An exposed isoleucine, perched on a helix with charged loops nearby, marks the site this nanobody is modelled to bind on an acid sugar phosphatase from Bacillales. Nothing here is measured: every structure and outcome is a computed prediction.

Target: MNMLAYKAICLDLDGTVYRGIEPIAEAVSFIAKAQAQGIDPFFITNNSSMTREQLQIKLASFGINADREKIMTSAVAAAKYCSEYYNGASVAIIGEKGLEEALTTEGVRVTKDNPDIVIMGIDRSVTYEKLTDACLHIRAGAHFIATNSDLVFPTERGLVPGNGSFVKLMESATGKTPIFVGKPEPHMLGFIQQDNGYKKEDMVMVGDNYNTDILAGIQFGIDTIHVASGVSSREEVLAKEVHPTYLYQTLADWNI

Starting nanobody: EVQLLESGGGEVQPGGSLRLSCAASGFTVSKVNMSWYRQAPGKQREWVSTIKKDGSTYYAESVKGRFTISRDNAKNTLYLQMSSLRAEDTAVYYCATVLLVLRGNYEDDEIYWGQGTLVTVKP

Predicted complex (target, then binder):
Amino acid sequence: MNMLAYKAICLDLDGTVYRGIEPIAEAVSFIAKAQAQGIDPFFITNNSSMTREQLQIKLASFGINADREKIMTSAVAAAKYCSEYYNGASVAIIGEKGLEEALTTEGVRVTKDNPDIVIMGIDRSVTYEKLTDACLHIRAGAHFIATNSDLVFPTERGLVPGNGSFVKLMESATGKTPIFVGKPEPHMLGFIQQDNGYKKEDMVMVGDNYNTDILAGIQFGIDTIHVASGVSSREEVLAKEVHPTYLYQTLADWNI
Amino acid sequence: EVQLLESGGGEVQPGGSLRLSCAASGFTVSKVNMSWYRQAPGKQREWVSTIKKDGSTYYAESVKGRFTISRDNAKNTLYLQMSSLRAEDTAVYYCATVLLVLRGNYEDDEIYWGQGTLVTVKP
């Protein structure tokens, strides 16, 4: 498929563009080729800990020049979700700098006092007191939103607890299930479409993880491309009932 | 301790040249990707150039063909050779790197910056 058939190429980050602090060379080359042809990709991640500026700097260290407006995180999506569906509502958070700055940028009011919403994103310095405060707010009637449901994430030391594991703790303590805004939910792709006025046939979701990236695209109703550079093997993907639109080993296989 | 110390800034006439240096300590320059940024008065900080650990180089369109990024692995130092300088190149120039570091009890991507060196191109 020719890259010029799409106006919005949405790339997952971890496992698709880079692994940790190591770029995936084929993805870096693909992005450069797309940009030279006037197609500037979007970058999508379930990460809520990094700001768009921090991600922009990380991508630049790989030689990728990405505009801030082309970076969609689960934190940015959570903030946009509040603005879209709960305009004027106040929020309390569990989260890191990425979530704090996304809410500030969106003009969402943050408070510890009687919030309308609790947003839960990863906080690697979380405490019993932070969990207690969130639990009490939710039990008092605050709506429960989570950036993502990922149970673990990889580090140099192995798989460690992700946001979804802390969300399960909160579900147990409150009896409430959050609205998730991250992949595989289609919300991040929806905000990209809405903010830019794309038709779905002009959009494609590219990722390495079937259960987040590919399912997000399928649920949103756009074309999907699986790359075998990360979480899901080609064999695992082919065993699924619903297949991606295309499967490549790497982005080098996508002629543009 | 990670440190980045820029030098080589100064005042220069249009069309002139300067070489900026960034002396690094606490890590090995050749093992990581290194970048230059700049910030003009009243403007946001912008990316200028990157050299990856494999030696490949990348440039912003505004400096392509005029600036050259390089490193001296023996001196653990990053360079930016600037030529054909213009008034719009006036800025504080920073070197930067992204490292994987321990932050409390977890690993994180940490961005390190130098203090910056001022380049002034006279109108």

Numbering runs sequentially along each chain, not by an antibody scheme. Each variant edits the incumbent, the best nanobody so far.

## Y58E

Binder Tyr58, in CDR2, rests against target Gly63. Is Y58E predicted to improve on the incumbent?

Result: No, it is a large step backward. No reliable binding pose emerges, perhaps because glutamate cannot cover the backbone at a glycine as a flat ring can.

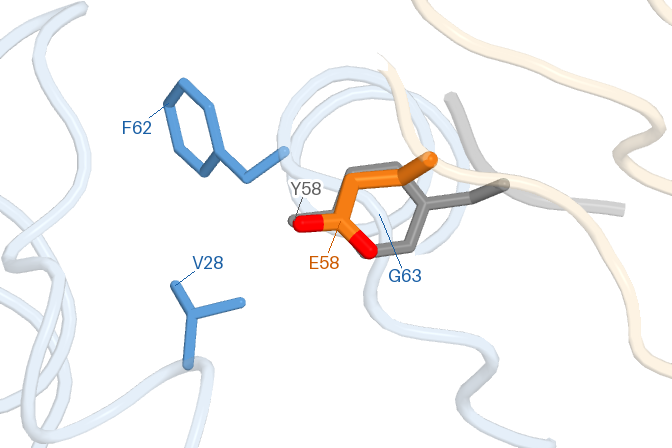
Y58E, with the old side chain gray, the new one orange, and target Val28, Phe62 and Gly63 blue. Each close-up shows one of several predicted models, with close polar atoms joined by dashes; the discussion ignores those that don't recur across predictions.

## V29F

Binder Val29, in CDR1, has no lasting contact with the target. Will the target be bound less tightly after V29F?

Result: No, more tightly, by prediction, and V29F is kept. Phe29 makes no lasting contact either, so the contacts don't explain the gain.

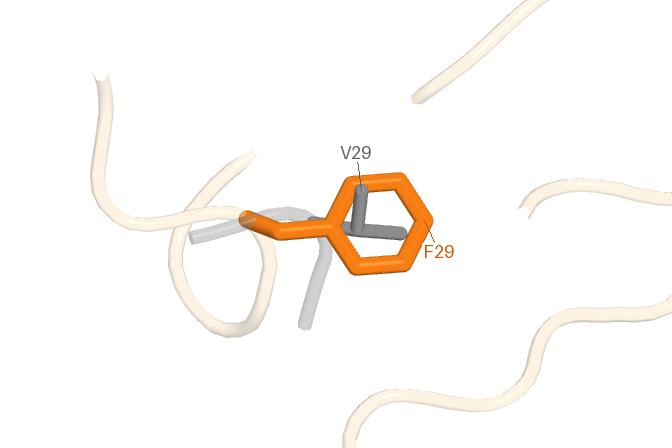
V29F, with no target residue near enough to draw.

## L100Y

Binder Leu100, in CDR3, leans on target Ile21. Which way does predicted binding move with L100Y?

Result: Sharply downward. The nanobody can no longer be placed with confidence; a rigid ring may be too bulky beside this target loop.

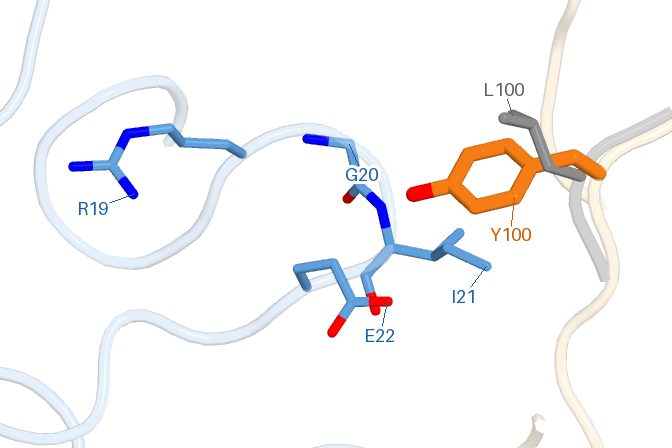
L100Y laid onto the incumbent's pose, beside target Arg19, Gly20, Ile21 and Glu22.

## K53T+I111E

Binder Lys53 (CDR2) forms a salt bridge with target Glu22, while binder Ile111 (CDR3) lies against target Gln54 and Ile57, the exposed isoleucine. Can K53T+I111E out-bind the incumbent?

Result: No, it is predicted to fall far short. Thr53 loses the bridge, and Glu111 keeps only Ile57. Binder Tyr37 leaves Ile57, although binder Val98 gains it and binder Thr50 reaches target Gly63. Both the lost ion pair and a charge against a greasy surface could hurt, but neither edit is tested alone.

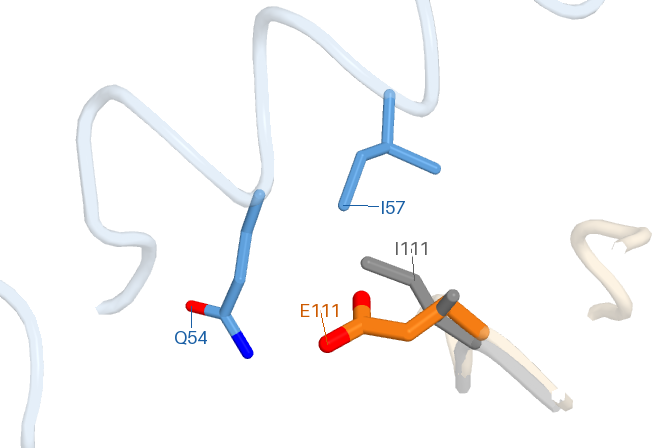
I111E beside target Gln54 and Ile57.

## V32A

Binder Val32, in CDR1, does not consistently touch the target. What's the verdict on V32A?

Result: Favorable, with stronger predicted binding, so V32A stays. Ala32 also lacks a consistent contact, leaving the cause unclear.

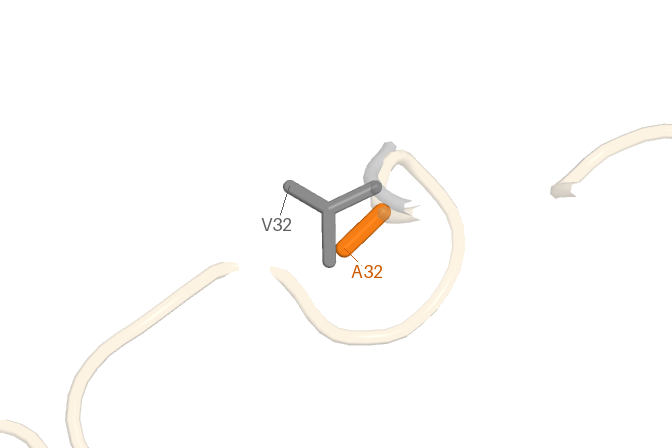
V32A, with no target residue within drawing range.

## Y58F

Binder Tyr58 now touches target Val28 as well as Gly63. In which direction does Y58F push predicted binding?

Result: Nowhere much, and the incumbent stands. Phe58 keeps Gly63 but not Val28, suggesting that the ring matters more than its hydroxyl.

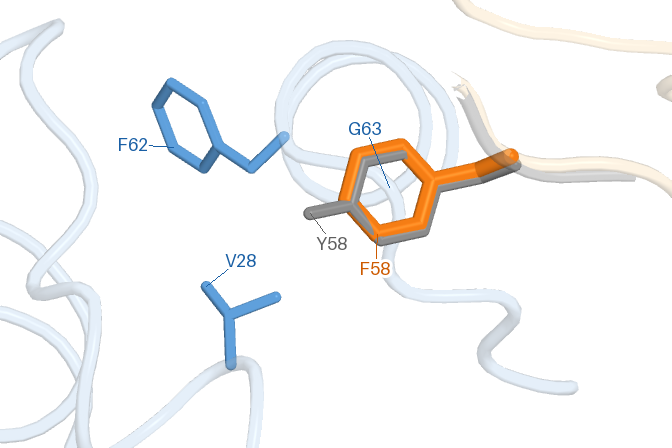
Y58F beside target Val28, Phe62 and Gly63.

## L100R

Binder Leu100 currently sits against target Ile21 and Glu156. Is L100R predicted to be an improvement?

Result: Yes, and it joins the incumbent. Arg100 lies along target Gly20 and Ile21, despite the like charge of target Lys58 nearby, while binder Asp109 loses its packing against Lys58. A long, flexible side chain may follow this loop where tyrosine's ring cannot.

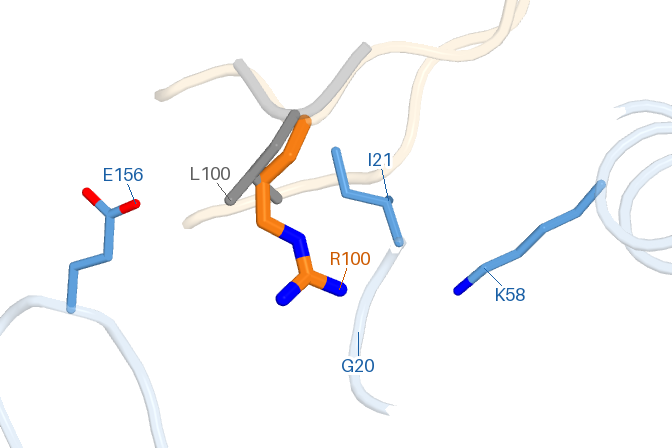
L100R among target Gly20, Ile21, Lys58 and Glu156.

## E107V

Binder Glu107, in CDR3, touches target Thr155 and Glu156, hydrogen-bonding to the latter's backbone despite their shared charge. Its own backbone bonds to target Arg124. Will the target be held less tightly after E107V?

Result: Yes, less tightly, in the prediction. Val107 retains only packing against Glu156. Binder Arg100 trades target Gly20 and its closeness to Lys58 for a salt bridge with Glu156, which apparently cannot repay the lost hydrogen bonds.

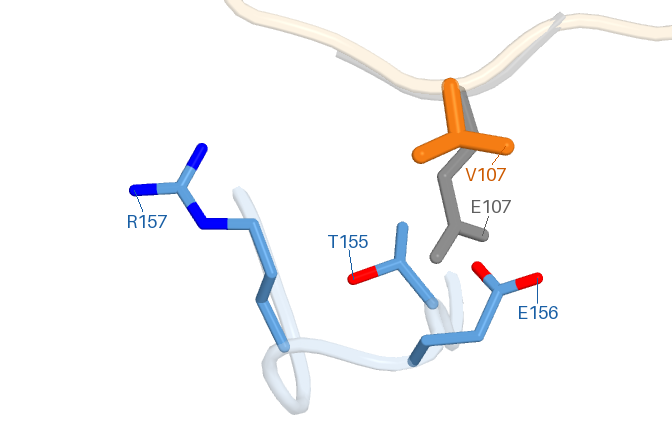
E107V beside target Thr155, Glu156 and Arg157.

## V98D

Binder Val98, in CDR3, nestles against Ile57 and Ser61 on the target's helix. What is the direction of any predicted change with V98D?

Result: Steeply downward, and no dependable pose remains. Burying a carboxylate here probably strips away its water without offering a charged partner.

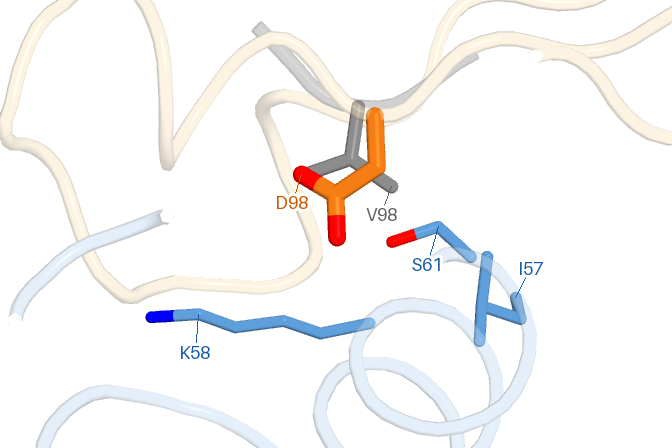
V98D laid onto the incumbent's pose, beside target Ile57, Lys58 and Ser61.

## K52L+R103K

Binder Lys52 (CDR2) meets target Phe62, while binder Arg103 (CDR3) has no regular partner on the target. Can K52L+R103K out-bind the incumbent?

Result: Yes, it is predicted to, and both edits carry forward. Leu52 still meets Phe62, and Lys103 remains unengaged. Binder Thr50 gains target Gly63, while binder Asn33 stops packing against target Ser61. Leucine plausibly suits an aromatic neighbor better, but the credit cannot be assigned to either edit.

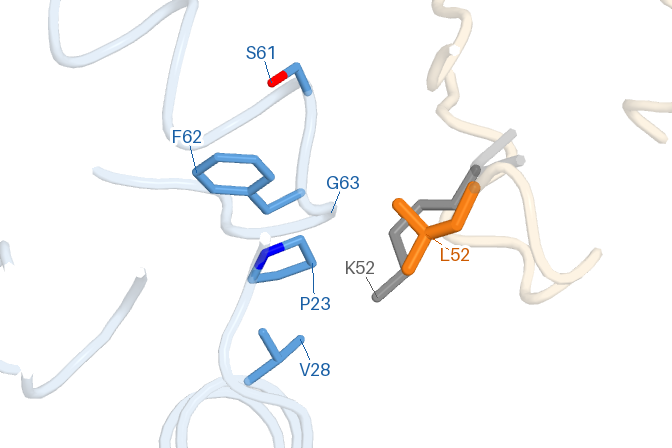
K52L near target Phe62 and its neighbors Pro23, Val28, Ser61 and Gly63.

## N105P

Binder Asn105, in CDR3, hydrogen-bonds through its backbone to target Arg157. What's the verdict on N105P?

Result: Indifferent, with no real predicted change, so Asn105 remains. Proline preserves the backbone bond, which may be why the swap matters so little.

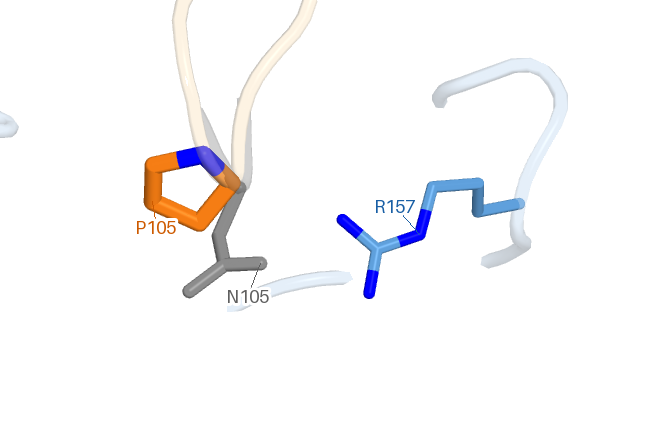
N105P beside target Arg157.

## D109P

Binder Asp109, in CDR3, forms a salt bridge with target Lys58. In which direction does D109P push predicted binding?

Result: Downward. Pro109 touches target Met50 and Lys58 but cannot pair with a charge. Binder Arg100 shifts from target Gly20 to Glu156, and binder Glu107 loses its backbone bond to target Arg124. The missing bridge and a disturbed loop may both contribute.

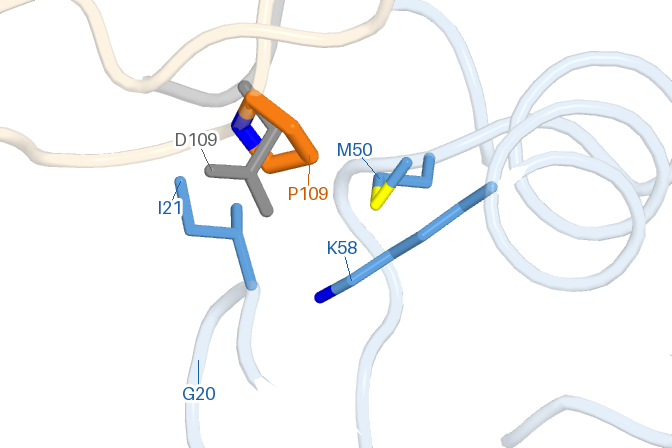
D109P among target Gly20, Ile21, Met50 and Lys58.

## T50W

Binder Thr50, in CDR2, hydrogen-bonds to the backbone of target Ala60 and fits against Ser61 and Gly63. Is T50W predicted to improve on the incumbent?

Result: No, it is a major setback, with no trustworthy pose. Tryptophan is probably too large for this snug spot, and it removes the hydrogen-bonding hydroxyl.

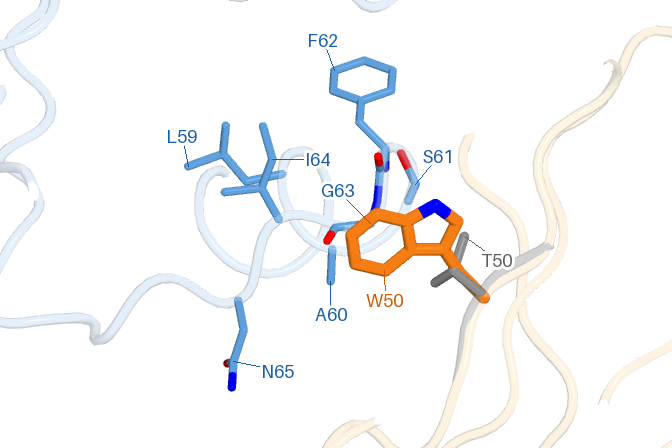
T50W laid onto the incumbent's pose, against target Leu59 through Asn65.

## Y58F revisited

Binder Tyr58 still contacts target Val28 and Gly63, now with Leu52 in the same CDR. Will the target be bound less tightly after Y58F?

Result: No, about equally tightly, by prediction, and Tyr58 stays. Phe58 keeps both contacts, again suggesting that the hydroxyl is dispensable.

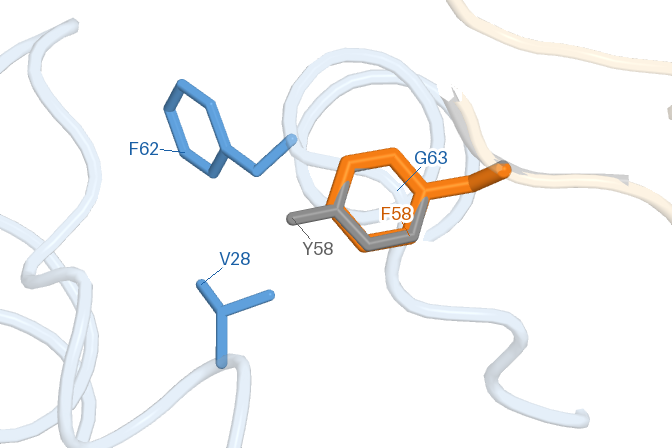
Y58F in the later incumbent, beside target Val28, Phe62 and Gly63.

## What this target wants

The best design carries V29F+V32A+K52L+L100R+R103K and is predicted to bind far better than the start.

Final nanobody: EVQLLESGGGEVQPGGSLRLSCAASGFTFSKANMSWYRQAPGKQREWVSTILKDGSTYYAESVKGRFTISRDNAKNTLYLQMSSLRAEDTAVYYCATVLRVLKGNYEDDEIYWGQGTLVTVKP

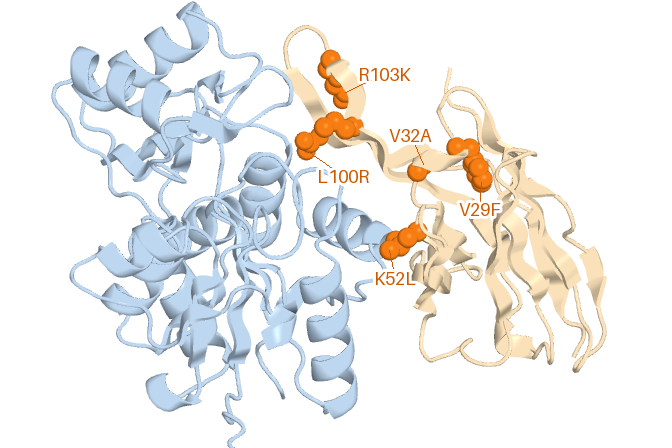
The final complex, with the target pale blue, the binder pale orange and side chains that differ from the start as orange spheres.

On the target's helix, the predictions favor a largely nonpolar cover: binder Tyr37, Ile111 and Trp113 around target Ile57, and binder Val98 against target Ser61. Small polar side chains, binder Asn33 and Thr50, bond to the backbone at the helix's end. Next to them, the favored binder has an aromatic ring at 58 over target Gly63, and Leu52 against target Phe62, though that leucine is tested only in a pair.

Around this core, the predictions favor binder Arg100 along target Gly20 and Ile21, and binder Glu107 with its hydrogen bonds. Binder Lys53, Asp108 and Asp109 pair with target Glu22, Arg124 and Lys58, respectively. In CDR1, Phe29 and Ala32 help without lasting contacts.

They disfavor acids at binder positions 58 and 98, bulky rings at 50 and 100, valine at 107, proline at 109, and the combination K53T+I111E.